# Design review: a minibinder against a MepB domain protein

The binder covered a largely basic surface on the MepB domain containing protein from Bradymonas sediminis: a patch of aromatic and small side chains on and beside the strands, bordered by loops rich in lysine and arginine, with a few glutamates among them.

Target sequence, possibly one domain of the full protein: MRESGVSELEVEAESREYSAARFECFGKKCLFRQAKTTPRKAGQFVTIWKRVEPEAPIAPFDIADPVDIVVVAVQDAENRGYFVFGKALLARKRVFSNGAKEGKRAMRVYAPWVEVTSAQARRTQAWQGACFVSVPVVGDAQYLAELFYAPSV

Starting minibinder, 92 residues: QDFDEEYEISQKELVEIIDKNLKENGDDFNNILKDRELKDFLEEQFKIGGGPDTKVRVTLDDLLQLLDFYEFKYNVDLDLIQFKNFFFDIIQ

Structure prediction before any mutation:
């Protein structure tokens, strides 16, 4: 199955150790980040910040920014997949800033294959899981397009 | 535990909490200050400014995110269980 509508990746000058990049997919402006495992903790860690100019302090992304979707790649030895997070959802979850509600500069993601034990991690895994696509992709091109065109809110 | 509950501590206390955990793992708070991304993360996440006695609001989630970023940046394994216990002992 071919992914149509995906532009070439534009590698960002900062955060290269997270494979940070920008691209367009299905007419949406996307950020790309690679999450990483940290030892002895469930899930994976990913940074998601911006600088308005090279010397500016880091800041959360904002719902008003020209970023529609954040794609977070996750993998372990046996599994691979992507979260496709829409900005409205990320703002509601206080990851993106919205008005006076300041967002975050990083988050932990929990792929569906991850066993989580705390109530907070389970709630987080649940809402993130609605945005998840496994590799190889299970489902058809319609499902993938819907994640980008009408992301979960 | 409510990882989003806010606690008010001094900047001196914040540095001491972080540095103690790093030193128990053979590391040093200066490793945060040497790296622009970690330094920015520390300073912006916790609104650093005004001097060591200035109070800041912290959550456990914010502190764990900084330590997660440190582990990622330096490819090390910090004892975050001991960190959580020490944090709650200090804020009592």
């Amino acid at each position: 199955m071919r992914e149509s509508g995906v532009s070439e990746l534009e590698v960002e000058a900062e955060s290269r150790e997270y494979s940070a990049a920008r691209f367009e997919c299905f007419g949406k402006k996307c950020l790309f980040r690679q999450a990483k495992t940290t030892p002895r903790k469930a899930g994976q860690f990913v940074t998601i910040w911006k600088r308005v100019e090279p010397e500016a302090p880091i800041a959360p992304f904002d719902i008003a920014d020209p970023v529609d979707i954040v794609v977070v790649a996750v993998q372990d030895a046996e599994n691979r997949g992507y979260f496709v997070f829409g900005k409205a959802l990320l703002a509601r979850k206080r990851v993106f800033s919205n008005g006076a509600k300041e967002g975050k500069r990083a988050m932990r993601v929990y792929a569906p294959w991850v066993e989580v034990t705390s109530a907070q991690a389970r709630r987080t895994q649940a809402w993130q899981g609605a945005c998840f696509v496994s590799v190889p992709v299970v489902g058809d091109a319609q499902y993938l397009a819907e994640l980008f065109y009408a992301p979960s809110v | 535990q409510d990882f989003d509950e806010e606690y008010e501590i001094s900047q001196k206390e914040l540095v001491e909490i972080i540095d103690k955990n790093l030193k128990e793992n053979g590391d040093d708070f200066n490793n945060i200050l040497k790296d622009r991304e970690l330094k920015d993360f520390l300073e912006e996440q916790f609104k650093i400014g005004g001097g060591p006695d200035t109070k800041v609001r912290v959550t456990l989630d914010d502190l764990l995110q900084l330590l997660d970023f440190y582990e990622f940046k330096y490819n090390v394994d910090l004892d975050l269980i001991q960190f959580k216990n020490f944090f709650f002992d200090i804020i009592q």

All structures and binding effects described here were computed, and none was measured.

At the start, binder helix 4 laid Phe69 on target Phe45, Thr47 and Trp49, and paired Asp68 with target Lys41 and Arg108. Binder helix 3 paired Asp40 with target Arg51 and rested Phe41 among target Trp49, Ile58, Arg105 and Ala106. Each round applied several substitutions to the current lead, so the explanations for individual side chains are inferences.

## Round 1: F72E+D77N

F72E+D77N left predicted affinity about the same. In binder helix 4, Glu72 kept the phenylalanine's packing on target Tyr18 and Lys36, adding a hydrogen bond to the first and a salt bridge to the second, but it sat near the like charge of target Glu17. In the following binder loop, Asn77 lost the aspartate's salt bridge to target Arg40. Gains and losses may have cancelled, and the starting design remained the current lead.

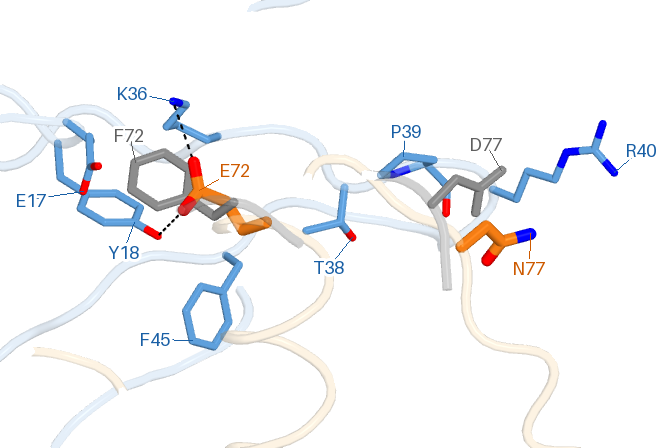
F72E+D77N near target Tyr18, Lys36 and Arg40, with old side chains in gray, new ones in orange and target residues in blue. Here and below, any dashes link polar atoms that lie close in one sampled model; the discussion ignores those that don't recur across predictions.

## Round 2: R36A+F72R

R36A+F72R was expected to reduce affinity. The variant could not be placed reliably, leaving only the old contacts as clues. Binder Arg36 had hydrogen-bonded to the backbone of target Pro54, which an alanine side chain cannot do, and binder Arg72 would have brought positive charge toward target Lys36. Neither substitution was kept.

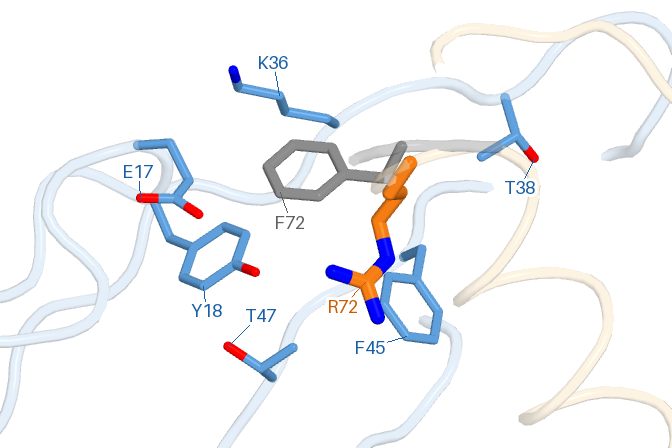
F72R overlaid on the earlier pose, near target Glu17, Tyr18 and Lys36.

## Round 3: E37D+L80N

With E37D+L80N, the design was predicted to bind more tightly. Binder Glu37, in helix 3, had lain close to target Glu14 and Glu17. The shorter Asp37 stayed near Glu17 but formed a salt bridge with target Arg51, plausibly a better use of its charge. In helix 5, binder Asn80 only grazed target Lys41, where leucine had packed, while binder Glu71 gained a salt bridge to that lysine. This variant became the current lead.

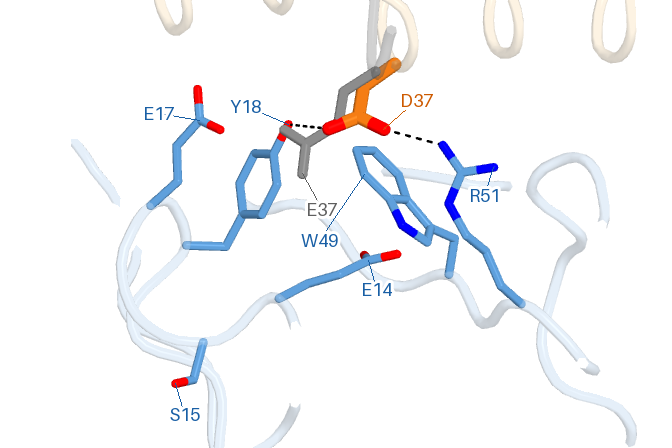
E37D among target Glu14, Glu17, Trp49 and Arg51.

## Round 4: Q65N+F72Q+L78F

Q65N+F72Q+L78F was expected to enhance affinity. Binder Gln72 gave up the ring's contact with target Tyr18, still lay against target Lys36 and Phe45, and added a hydrogen bond to the backbone of target Thr37. An amide may suit this partly polar edge of the patch. Binder Asn65 preserved the hydrogen bond to the backbone of target Ala106, and binder loop residue 78 remained marginal to the interface. All three were carried forward.

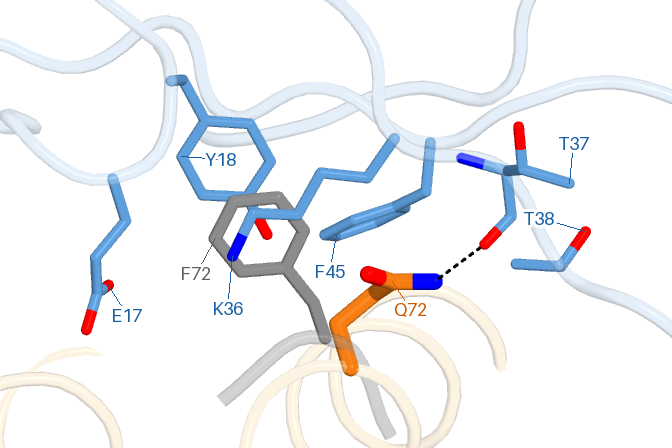
F72Q beside target Tyr18, Lys36, Thr37 and Phe45.

## Round 5: D40T+Q72H+D77S

D40T+Q72H+D77S was predicted to bind far more weakly. Binder Thr40 rested on target Pro57 and Ile58 but lacked the aspartate's salt bridge to target Arg51, and binder His72 lost the hydrogen bond to target Thr37. A new bond from binder Ser77 to the backbone of target Pro39 apparently did not compensate. Binder helix 3 also lost packing on target Trp49. The current lead stood.

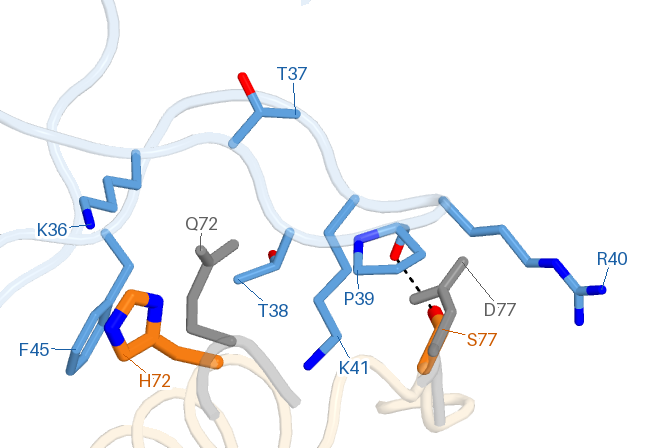
Q72H+D77S along target Lys36, Thr37, Pro39 and Arg40.

## Round 6: N30E+F69L

The pair N30E+F69L was expected to hurt badly. Binder residue 30, in helix 2, made no consistent target contact in either form. Binder Leu69 touched target Phe45 and Trp49 but no longer Thr47. The pose shifted, and binder Phe41 came away from target Trp49 and Ala106. The contacts did not reveal which substitution drove that shift, and the variant was dropped.

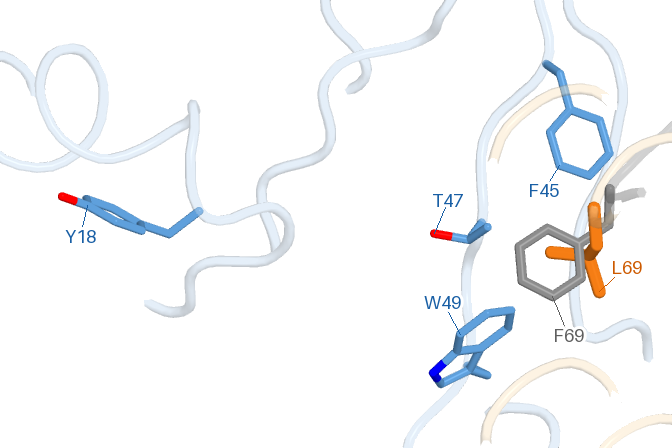
F69L against target Phe45, Thr47 and Trp49.

## Round 7: F3H+Q45H+K47H

For F3H+Q45H+K47H, a large reduction in affinity was predicted. Binder His3 still lay on target Gln120, and binder His45 kept the hydrogen bond to target Arg105. The clearest loss was in the loop after binder helix 3, where His47 did not reproduce the lysine's salt bridge to target Glu102. Binder Lys73 also parted from target Glu17. These lost charge pairs may have contributed, and the current lead was retained.

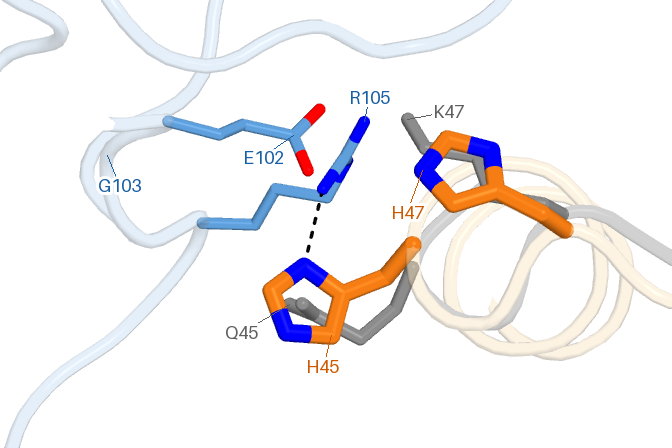
Q45H+K47H near target Glu102 and Arg105.

## Round 8: D40S+F69W+E71D

D40S+F69W+E71D was expected to reduce affinity sharply, and no dependable pose emerged. Binder Ser40 removed the charge that had paired with target Arg51, and binder Asp71 shortened the reach toward target Lys41. Tryptophan at binder position 69 may also have crowded the aromatic patch. None was adopted.

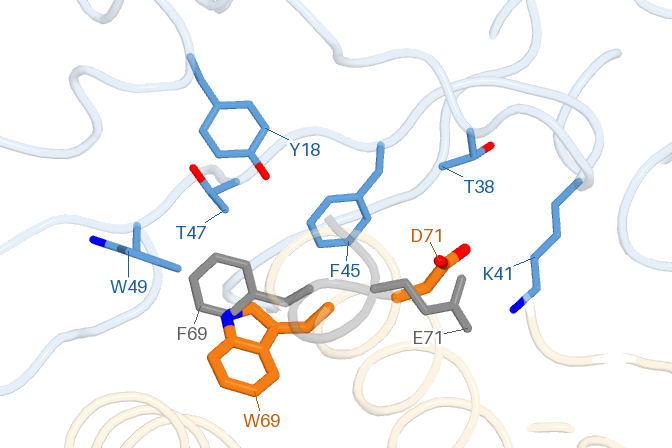
F69W+E71D overlaid on the earlier pose, near target Lys41, Phe45 and Trp49.

## Round 9: D40H+D61E+N80V

The D40H+D61E+N80V variant was predicted to bind much more weakly. Binder His40 made a hydrogen bond to target Arg51 in place of the salt bridge. In helix 4, binder Glu61 lost the aspartate's pairing with target Lys104 despite having the same charge, and binder Val80 traded a hydrogen bond to target Lys41 for packing. Poorer pairing with these basic residues was a plausible cause. The current lead stayed.

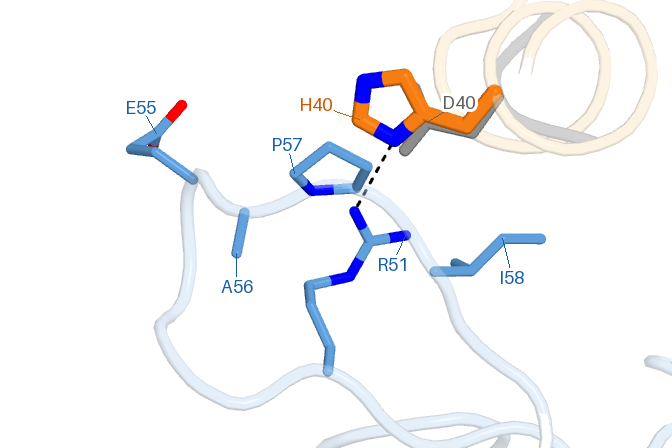
D40H beside target Arg51, Pro57 and Ile58.

## Round 10: D68L+E71S+D77Y

D68L+E71S+D77Y was expected to hurt severely. Its placement was uncertain, but in the current lead binder Asp68 had bridged target Lys41 and Arg108, binder Glu71 had paired with the same lysine, and binder Asp77 had touched target Arg40. Stripping these acids probably spoiled the charge match with the target. The variant was set aside.

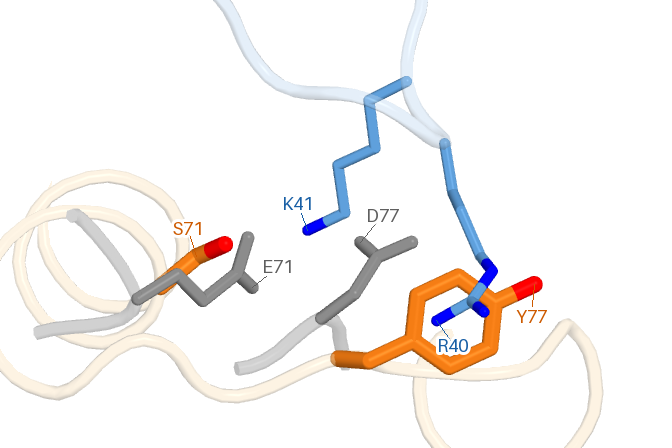
E71S+D77Y overlaid on the earlier pose, near target Arg40 and Lys41.

## Round 11: F69W+E71Q+Q72S

With F69W+E71Q+Q72S, much weaker binding was predicted. Binder Trp69 touched the same target residues as phenylalanine had, yet binder Asp37 and Phe41 lost contact with target Trp49, suggesting that the larger ring disturbed its neighbours. Binder Gln71 replaced the salt bridge to target Lys41 with a hydrogen bond, and binder Ser72 bonded to target Tyr18 and Lys36 instead of Thr37. Nothing was carried forward.

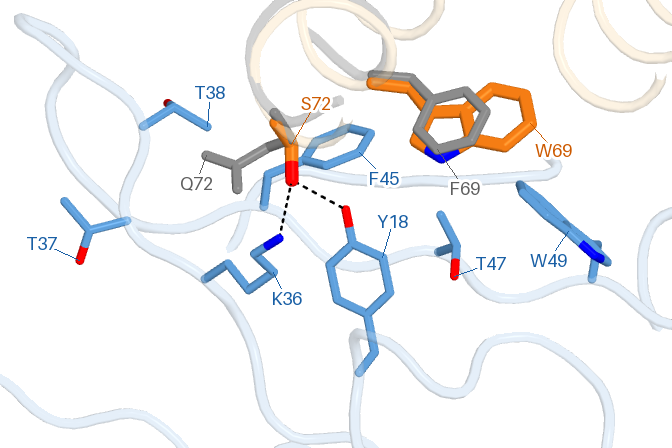
F69W+Q72S among target Tyr18, Lys36, Phe45 and Trp49.

## Round 12: F3Y+E44Y+F69L

F3Y+E44Y+F69L was expected to help. Near the binder's N-terminus, Tyr3 kept its packing on target Gln120 and added a hydrogen bond through its own backbone. In helix 3, binder Tyr44 replaced glutamate against target Pro57, and aromatic rings often pack well on proline. Binder Asp4 also gained a salt bridge to target Lys104.

Binder Leu69 again gave up target Thr47, as in round 6. The opposite outcomes suggested that the accompanying substitutions mattered greatly, and leucine could not be credited alone. The variant became the current lead.

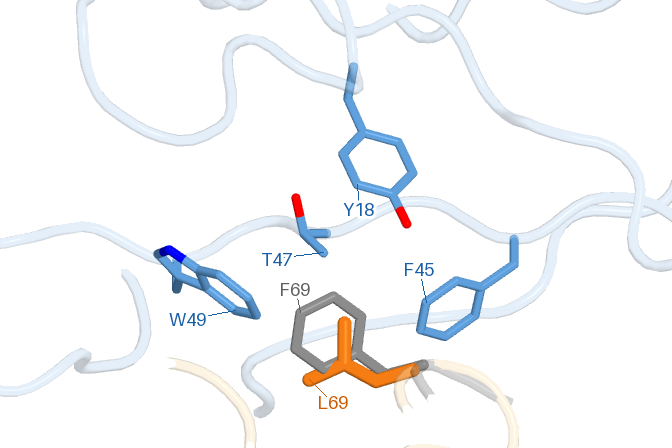
F69L with target Tyr18, Phe45, Thr47 and Trp49.

## Round 13: D40M+D68L+Q72D

D40M+D68L+Q72D was predicted to bind far more weakly. Binder Met40 and Leu68 both packed against the target, but the aspartates' salt bridges to target Arg51, Lys41 and Arg108 were gone. Binder Asp72 paired with target Lys36 while approaching the like charge of target Glu17. Hydrophobic contact seemed a poor replacement for charge pairing here, and the current lead held.

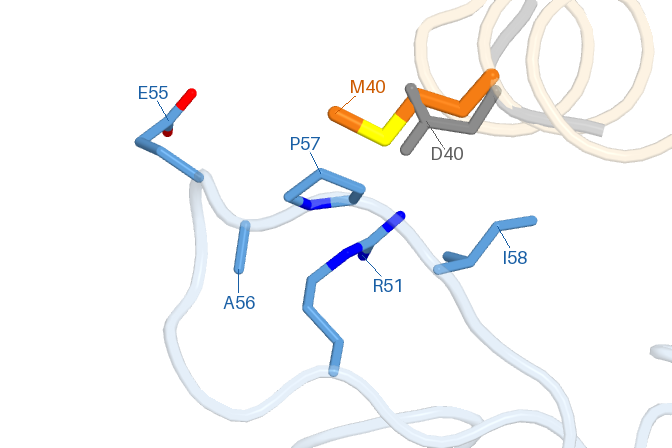
D40M near target Arg51, Ala56, Pro57 and Ile58.

## Round 14: R36M+F41M+N65G

R36M+F41M+N65G was expected to reduce affinity greatly. Binder Met36 removed a like charge beside target Arg51 but forfeited hydrogen bonds to the backbone of target Pro54 and Ala56. Binder Met41 scarcely reached target Ile58 and Arg105, where the ring had packed. Binder Gly65 lost its hold on target Ala106 and may have loosened helix 4. Any of these could have mattered, and all were discarded.

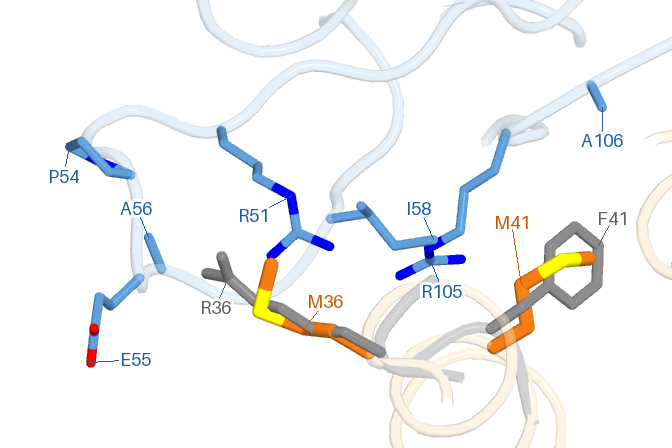
R36M+F41M among target Arg51, Pro54, Ile58 and Arg105.

## Round 15: D37E+N65L+D77N

D37E+N65L+D77N was expected to make little difference. Binder Glu37 and Asn77 lost the salt bridges to target Arg51 and Arg40, respectively. Binder Leu65 exchanged a hydrogen bond for broader packing on target Phe45, Ala106 and Met107. Either that packing offset the losses or those polar contacts contributed little. The current lead was unchanged.

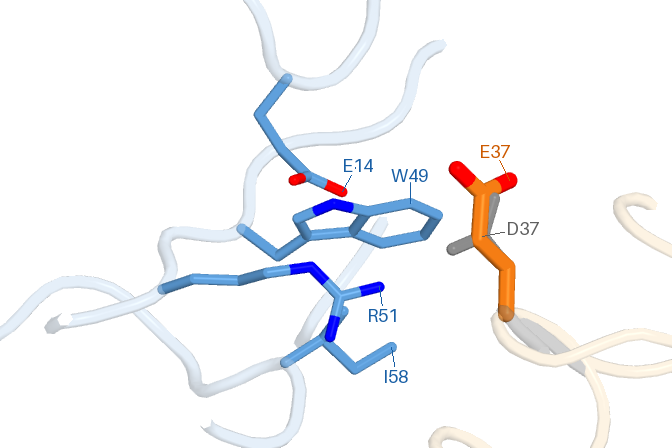
D37E near target Glu14, Trp49 and Arg51.

## Round 16: Q1D+L69K+E71A

For Q1D+L69K+E71A, the prediction was far weaker binding, without a trustworthy pose. Binder Lys69 would have put a charge against target Phe45 and Trp49, and binder Ala71 could not pair with target Lys41. Both seemed likelier causes than the change at binder residue 1, which had only brushed the target. The variant was not kept.

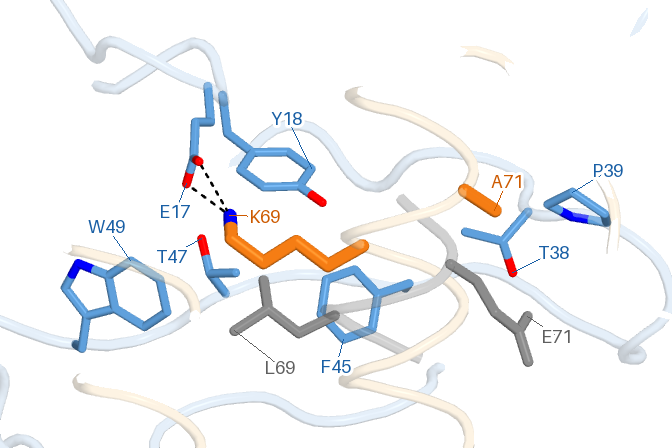
L69K+E71A overlaid on the earlier pose, near target Thr38, Phe45 and Trp49.

## Round 17: Q45N+N65S

Q45N+N65S was predicted to bind about as tightly as the current lead, which stayed in place. Binder Asn45 retained the glutamine's hydrogen bond and packing with target Arg105. Binder Ser65 lost the hydrogen bond to target Ala106, suggesting that this bond was dispensable.

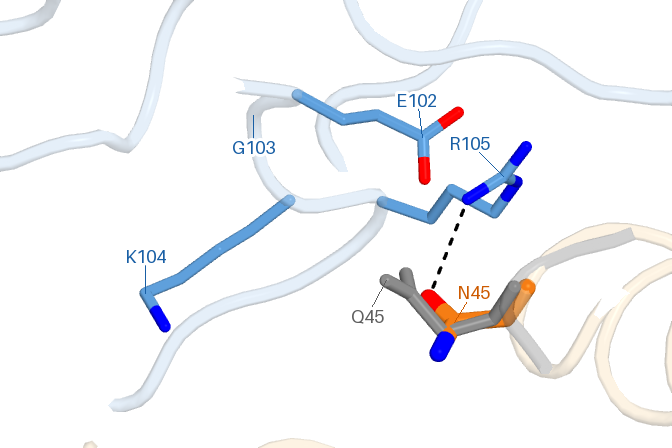
Q45N beside target Lys104 and Arg105.

## F3Y+E37D+E44Y+Q65N+F69L+F72Q+L78F+L80N

The best design combined the substitutions of rounds 3, 4 and 12. It was predicted to bind far more tightly than the starting design, with a confidently modelled interface.

Final sequence: QDYDEEYEISQKELVEIIDKNLKENGDDFNNILKDRDLKDFLEYQFKIGGGPDTKVRVTLDDLLNLLDLYEQKYNVDFDNIQFKNFFFDIIQ

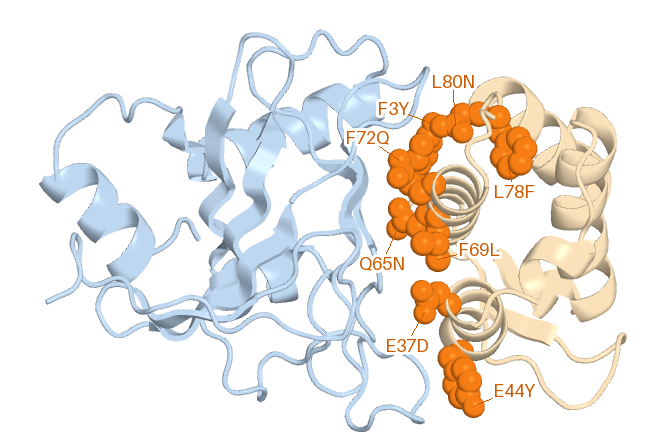
The final complex, with the target in pale blue, the binder in pale orange and side chains that differ from the start as orange spheres.

## What this target wants from a binder

The predictions favored acids facing the target's basic residues: binder Asp40 at target Arg51, binder Asp68 at target Lys41 and Arg108, and binder Glu71 at target Lys41. Every variant replacing one of them was predicted to bind far more weakly, although none of those substitutions was tested alone.

Against target Phe45 and Trp49, they favored phenylalanine or, depending on context, leucine at binder position 69. Around it, the best design used binder Phe41 on target Ile58 and Arg105, binder Tyr44 on target Pro57 and binder Tyr3 on target Gln120, with binder Arg36 and Gln72 hydrogen-bonding to the target's backbone. Other binder positions appeared more tolerant: 37 accepted either acid, 45 either amide, 65 asparagine, leucine or serine, and 77 aspartate or asparagine.

The predictions argued against tryptophan or lysine at binder position 69, against replacing binder Arg36, and most consistently against trading the salt bridges of binder Asp40, Asp68 and Glu71 for neutral hydrogen bonds or hydrophobic packing.